User: The target is the flagellar protein FliT from Alicyclobacillus: MRMADVIDAVDQLEMATDRVLTALKSGRTDGLIELLTEQCSCLQRVQRVDMERRPEEMHRIAQKVQLQQMLIEQGLSISESFLKKLYKGRSYSGLA

The starting design is a 91-residue minibinder: SRALSVKAALFILEILKKVAETLLKQIQAMPGADPKNIKKAKEIIKAFEDIYNELDNAVKAGKLTNKILSKLLDQIVDTAKELVEVERSAQ

Predicted starting complex, target first:
């Protein structure tokens, strides 16, 4: 049985969105690509279902997506954190 | 709900492109960086740009369909998986 088909697509999208927001706000980039991939997959599930039945949840998610975009536009420390995490044993050992 | 999906997809593309650009800069700063990883990272950045422009242009032209959006979402996922492979290979 596919448990993902039982879980409401809007709820899955909101959970995936919250995980991305948490990662962005904390400056943690470990697994960020996978979290974004999951969010995108949840968007595909939402496209297959008529989500106009749940306007309050969709509005809340839209606000969260706007926050995701604002975090990117501000150039939050994701680039610095990503560089440190990706190469901390190689390239950055010499920085003060 | 399509407006939400468009906004989210454009956001995801911006984040993924920034992540790919950051990875490319890090790879280029490494002594002995593998040219294959540099080339692939550049291709991935271009792919995200192309997907972004295709989505944005379809929206502005009023020609976006659920089928086109689904196709573009698939391309984002596939390109992001390629980025994971570059991230892994660069370590």
């Amino acid at each position: 049985m596919r448990m993902a088909d039982v879980i409401d697509a809007v709820d899955q999208l909101e959970m995936a969105t919250d995980r991305v927001l948490t990662a962005l706000k904390s400056g943690r980039t470990d697994g960020l690509i996978e979290l974004l991939t999951e969010q995108c997959s949840c968007l595909q599930r939402v496209q297959r279902v008529d989500m106009e039945r749940r306007p309050e949840e969709m509005h809340r998610i839209a606000q969260k997506v706007q926050l995701q975009q604002m975090l990117i536009e501000q150039g939050l420390s994701i680039s610095e954190s990503f560089l440190k995490k990706l190469y901390k044993g190689r390239s950055y050992s010499g920085l003060a | 709900s399509r407006a939400l999906s468009v906004k989210a997809a454009l956001f995801i593309l911006e984040i993924l492109k920034k992540v790919a650009e950051t990875l490319l800069k890090q790879i280029q700063a490494m002594p002995g960086a593998d040219p294959k990883n540099i080339k692939k990272a550049k291709e991935i950045i271009k792919a995200f740009e192309d997907i972004y422009n295709e989505l944005d242009n379809a929206v502005k032209a009023g020609k976006l369909t659920n089928k086109i959006l689904s196709k573009l979402l698939d391309q984002i996922v596939d390109t992001a998986k390629e980025l994971v492979e570059v991230e892994r290979s660069a370590q």

Where does it sit?

Model: Its first and third helices lie against a helical face of FliT. That face offers nonpolar residues such as Ile33, Leu36, Cys40, Leu43 and Val65, alongside polar ones such as Gln44 and Gln47. All structures and binding effects here are computed predictions, not laboratory measurements.

User: The first round is Ser70Asn, in the binder's third helix, where serine has a backbone hydrogen bond with target Gln44. What is the expected affinity change?

Model: None to speak of. Asparagine only grazes target Gln44, Gln47 and Arg48, which suggests the lost bond contributes little. The starting design remains the incumbent, the best so far and the basis for the next substitution.

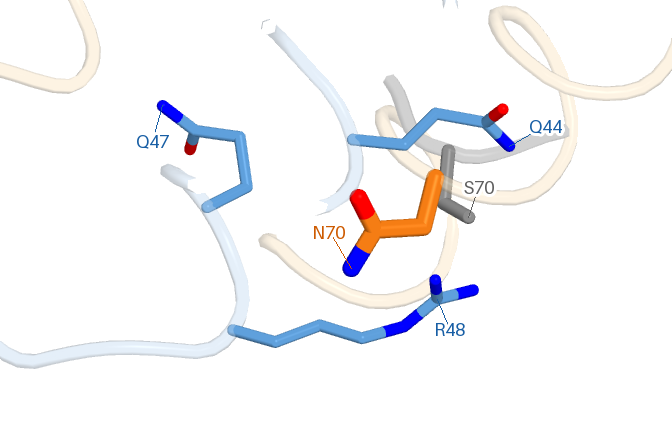
Ser70Asn is shown with the old side chain gray, the new one orange, and target Gln44, Gln47 and Arg48 blue. In every panel, a dashed line is a polar contact in that particular model; some don't hold up in repeat predictions, and the text doesn't count them.

User: Should I expect Ser70Gln, replacing that same serine beside target Gln44, to boost binding?

Model: No, expect no change. Glutamine rests against target Gln44 and hydrogen-bonds to its backbone, while binder Leu23 loses contact with target Tyr87. Position 70 seems indifferent among these polar side chains, and serine stays.

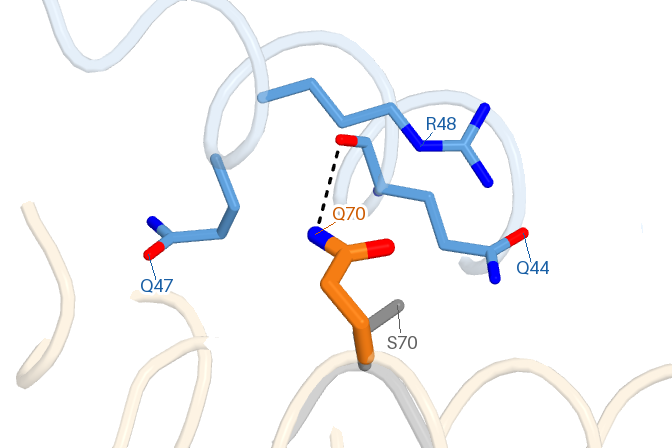
Ser70Gln is shown with target Gln44, Gln47 and Arg48.

User: In the binder's first helix, Ile12 touches target Leu36, Gln39 and Cys40, and Leu23 touches target Tyr87. Should Ile12Val + Leu23Glu be avoided?

Model: Yes, predicted binding drops, so neither is kept. Valine retains target Leu36 and Cys40 but loses Gln39, and glutamate scarcely reaches Tyr87. Both substitutions remove nonpolar surface, a plausible cause, but their effects cannot be separated.

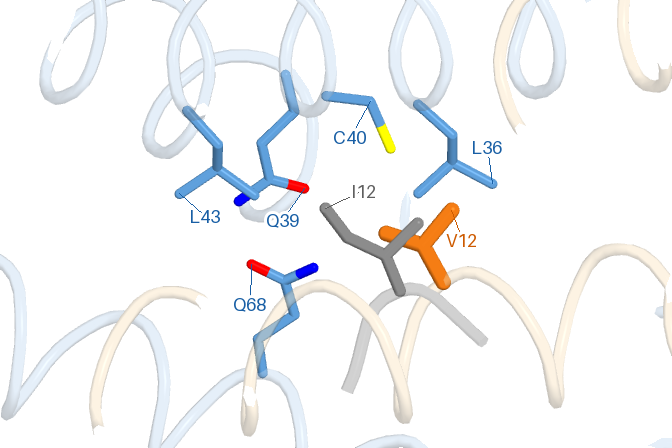
Ile12Val is shown with target Leu36, Gln39, Cys40, Leu43 and Gln68.

User: Binder Leu16, also in the first helix, lies against target Ile33 and Leu36. Weaker or stronger: the binder with Leu16Arg?

Model: Far weaker, by prediction, so leucine stays. The variant cannot be placed reliably, leaving its contacts unknown. A long, charged side chain probably suits this greasy patch poorly, since burying a charge means stripping away its water.

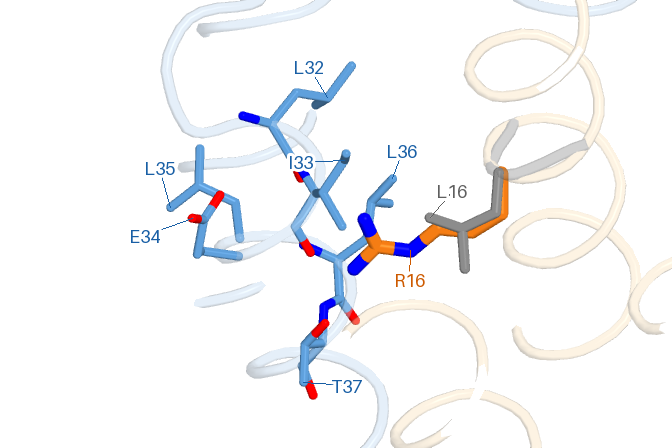
Leu16Arg is laid onto the earlier design's pose, with target residues including Ile33, Leu36 and Thr37.

User: Ile12Leu changes the binder isoleucine that meets target Leu36, Gln39 and Cys40. What affinity change is expected?

Model: An increase, making this the incumbent. Leucine keeps target Gln39 and Cys40 and trades Leu36 for Val65, and the binder shifts its pose. Binder Leu73 now meets target Gln47, binder Ala80 meets target Thr37, and binder Asp74 forms a salt bridge with target Arg48. Meanwhile binder Leu4, Ala8 and Phe11 lose target Ala62, Val65 and Gln69, respectively. Leucine is the same size as isoleucine but branches farther from the backbone, so its shape may let both helices settle better.

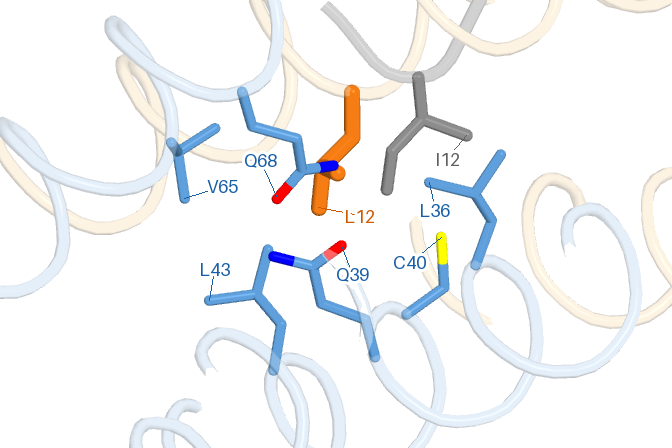
Ile12Leu is shown among target residues including Leu36, Gln39, Cys40 and Val65.

User: Gln28, in the binder's first helix, has no consistent contact with FliT. Should I expect Gln28His to boost binding?

Model: No, expect about the same affinity. Histidine finds no lasting partner either, which likely explains why. The incumbent stands.

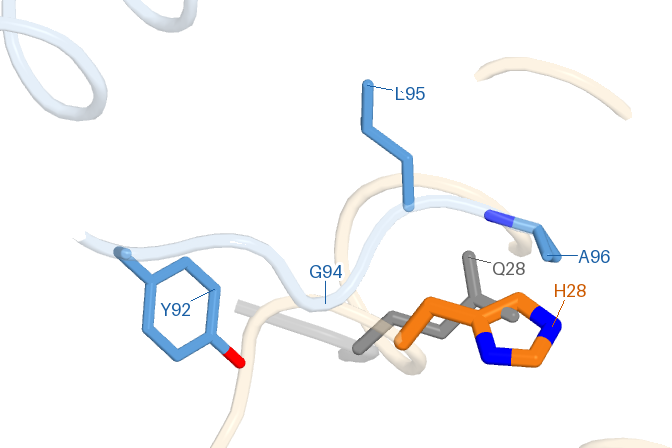
Gln28His is shown with target Tyr92, Gly94, Leu95 and Ala96.

User: The incumbent's first-helix Phe11 touches target Val65 and Gln66, and its third-helix Val84 touches target Ile33 and Glu34. Should Phe11Ile + Val84Glu be avoided?

Model: No, the pair boosts predicted binding, and both carry forward. Each keeps the old partners, with isoleucine adding target Gln69 and glutamate touching and hydrogen-bonding to target Thr37. Binder Lys7 gains contact with target Gln66, while binder Arg88 loses its salt bridge to target Glu34. Better fit at either position could be responsible; this round alone cannot say which.

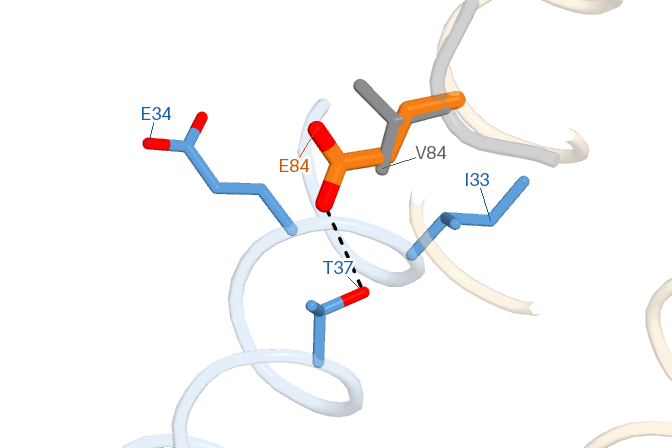
Val84Glu is shown with target Ile33, Glu34 and Thr37.

User: Binder Glu84 now lies against target Ile33, Glu34 and Thr37, hydrogen-bonding to the threonine. Weaker or stronger: the binder with Glu84Val?

Model: Neither, in the predictions. Valine gives up target Thr37, and the salt bridge between binder Arg88 and target Glu34 returns, perhaps in compensation. Because this variant retains Phe11Ile and fares as well, that substitution probably accounts for the previous gain. The incumbent keeps Glu84.

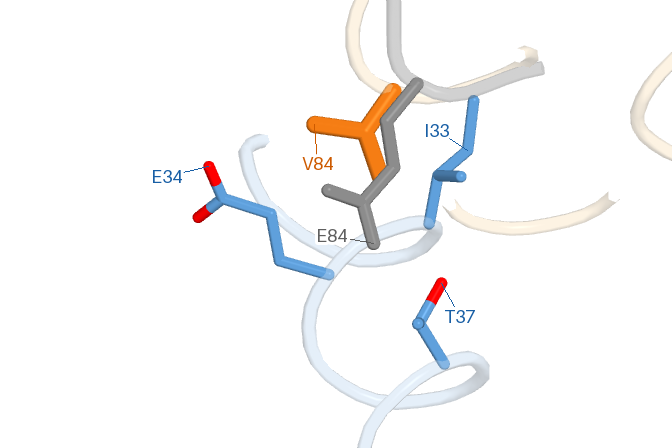
Glu84Val is shown with target Ile33, Glu34 and Thr37.

User: Ala8, in the binder's first helix, contacts target Leu43. What is the expected affinity change for the Ala8Ile variant?

Model: An increase, and it becomes the incumbent. Isoleucine holds on to target Leu43 and reaches Ile61, Ala62 and Val65. Elsewhere, binder Lys25 gains a salt bridge to target Glu80, and binder Lys7 leaves target Gln66. A branched nonpolar side chain probably fills space that alanine's methyl group leaves empty.

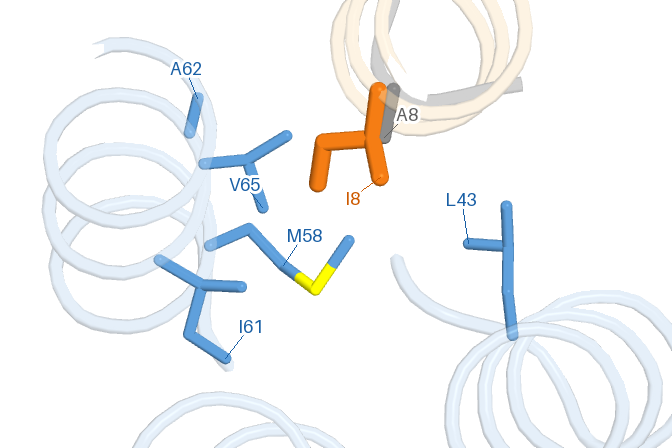
Ala8Ile is shown with target Leu43, Met58, Ile61, Ala62 and Val65.

User: In the binder's third helix, Asp74 hydrogen-bonds to target Gln44 and pairs with the charge of target Arg48, while binder Val77 touches target Cys40. Should I expect Asp74Thr + Val77Leu to boost binding?

Model: No, expect no change, and neither is kept. Threonine preserves the hydrogen bond but cannot form the salt bridge. Leucine meets target Thr37 and Ser41 instead of Cys40, which binder Leu12 also stops touching. Gains and losses may cancel, or each may be small.

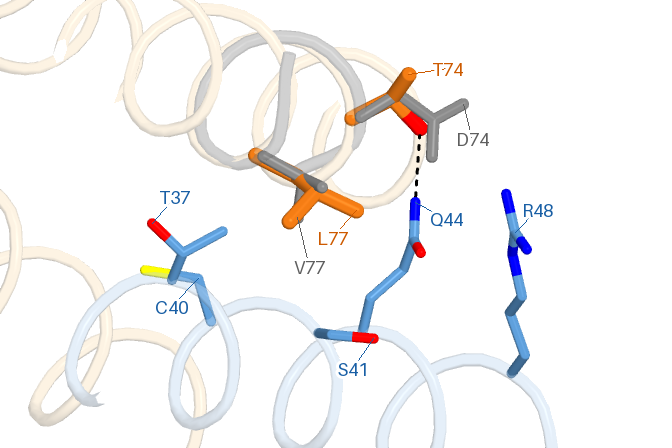
Asp74Thr + Val77Leu is shown with target Thr37, Cys40, Ser41, Gln44 and Arg48.

User: Leu4, early in the binder's first helix, rests against target Met58 and His59. Should Leu4Gln be avoided?

Model: Not necessarily; it's predicted to be neutral. Glutamine keeps both neighbours and adds a hydrogen bond to target His59, which may offset its lower hydrophobicity. Leucine stays.

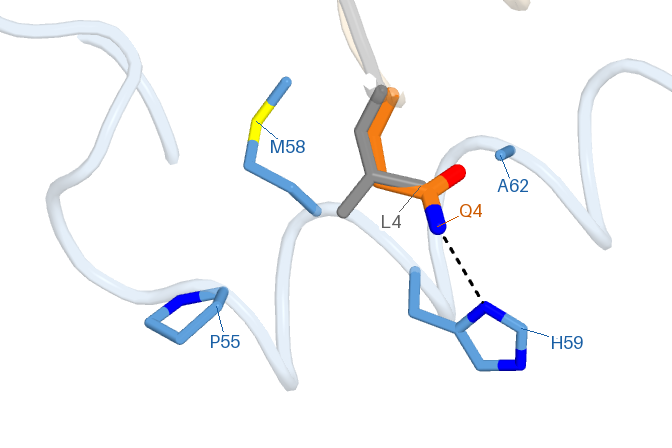
Leu4Gln is shown with target Pro55, Met58, His59 and Ala62.

User: At that helix's other end, binder Ala29 just brushes target Tyr87 and Tyr92. Weaker or stronger: the binder with Ala29Tyr?

Model: Neither, as modelled, so alanine stays. Tyrosine settles against target Leu83 and Tyr87, and the contacts do not explain why this brings no benefit.

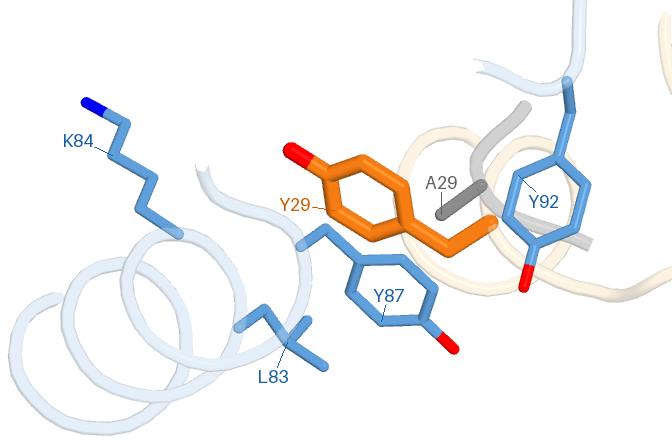
Ala29Tyr is shown with target Leu83, Lys84, Tyr87 and Tyr92.

User: Binder Glu14, midway along the first helix, hydrogen-bonds to target Gln69. What affinity change is expected from Glu14Lys?

Model: None to speak of. Lysine makes only glancing contact with target Gln69, so neither the bond nor the negative charge appears essential. The incumbent is unchanged.

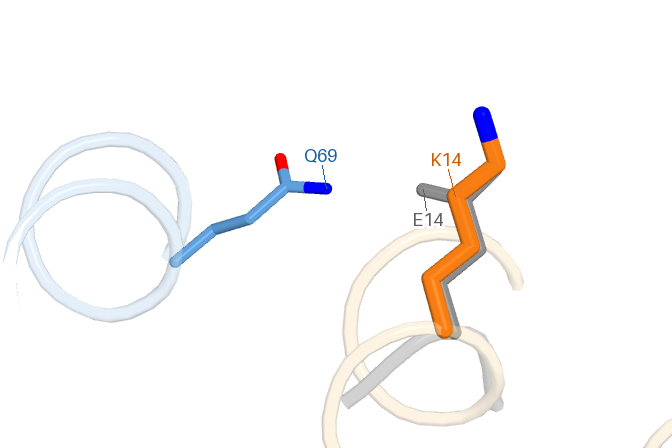
Glu14Lys is shown with target Gln69.

User: Binder Ile8 sits among target Leu43, Ile61, Ala62 and Val65. Should I expect Ile8Val to boost binding?

Model: No, expect it to hold level. Valine keeps target Leu43 and Ala62 but loses Ile61 and Val65. This suggests that a modest branched side chain is enough here, without isoleucine's full reach. Isoleucine stays in the incumbent.

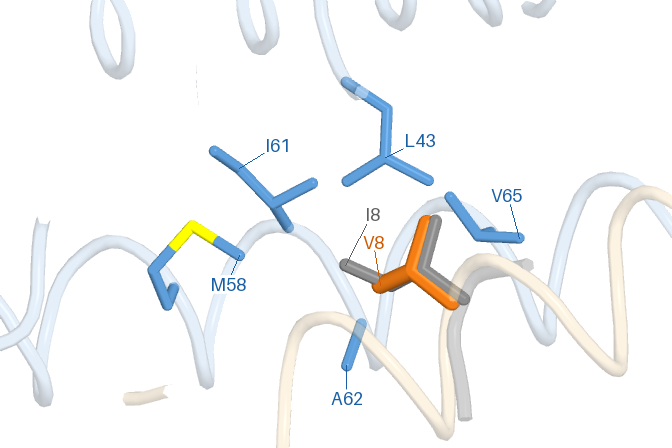
Ile8Val is shown with target Leu43, Met58, Ile61, Ala62 and Val65.

User: Gln26, late in the binder's first helix, only skims target Leu83. Should Gln26Trp be avoided?

Model: Not necessarily; computed binding is about the same. Tryptophan makes fuller contact with target Leu83, but as with Ala29Tyr, covering this part of FliT seems to earn little. Glutamine stays.

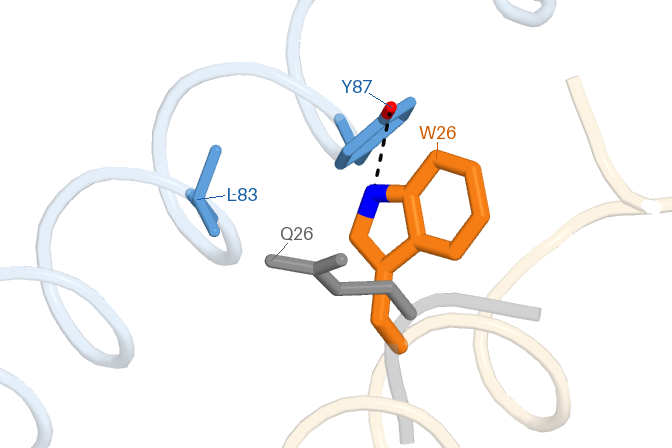
Gln26Trp is shown with target Leu83 and Tyr87.

User: Arg88, in the binder's third helix, now hardly reaches target Glu34. Weaker or stronger: the binder with Arg88Lys?

Model: Neither is predicted. Lysine has no persistent target contact, and the salt bridge between binder Lys25 and target Glu80 disappears, suggesting that neither interaction matters much. Arginine stays.

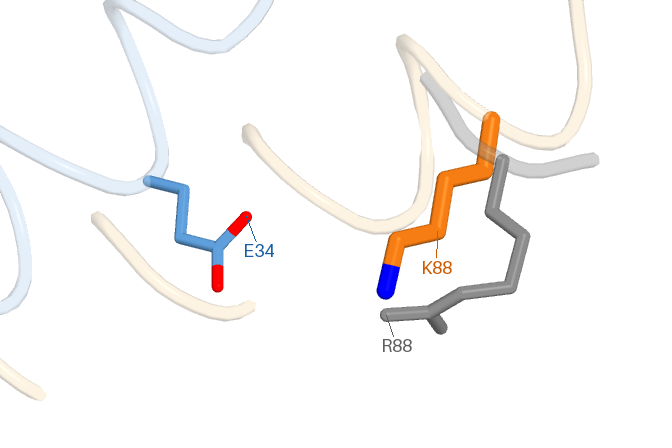
Arg88Lys is shown with target Glu34.

User: Leu69, in the binder's third helix, leans on target Gln47. What is the expected affinity change for Leu69Tyr?

Model: Essentially none. Tyrosine leans on the same residue, and binder Ser70 gains a hydrogen bond to it. Such a bond may add little because water competes for the same polar groups. The incumbent stands.

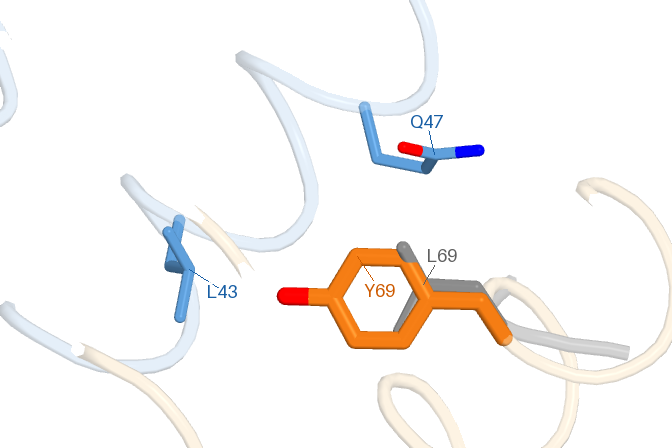
Leu69Tyr is shown with target Leu43 and Gln47.

User: Which design is best overall?

Model: The incumbent carrying Ala8Ile + Phe11Ile + Ile12Leu + Val84Glu, which is predicted to bind far better than the start and has a confidently modelled interface. Its sequence is: SRALSVKIALILLEILKKVAETLLKQIQAMPGADPKNIKKAKEIIKAFEDIYNELDNAVKAGKLTNKILSKLLDQIVDTAKELEEVERSAQ

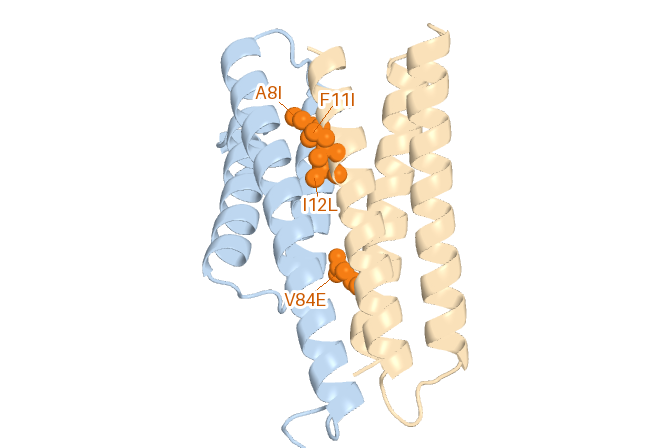
The whole final complex is shown with the target pale blue, the binder pale orange, and the side chains that differ from the start as orange spheres.

User: What does this target want from a binder?

Model: The predictions favor well-fitted aliphatic side chains on the first helix. That means isoleucine or valine at binder position 8, facing target Leu43 and Ala62; probably isoleucine over phenylalanine at 11, facing target Val65 and Gln69; and leucine at 12, facing target Gln39, Cys40 and Val65. They also favor keeping binder Leu16 against target Leu36.

Binder Ile15, Val19, Leu73, Ile76 and Leu83 extend the nonpolar face in the model, though no round varies them. Binder position 84 accepts glutamate or valine, and the substitutions tried at 4, 14, 28, 69, 70 and 88 make little predicted difference, as do aromatic rings at 26 and 29. An extra contact or hydrogen bond is therefore no guarantee of a gain.

Above all, the predictions argue against arginine at binder position 16, probably because it puts charge into a nonpolar patch. They also disfavor Ile12Val + Leu23Glu as a pair.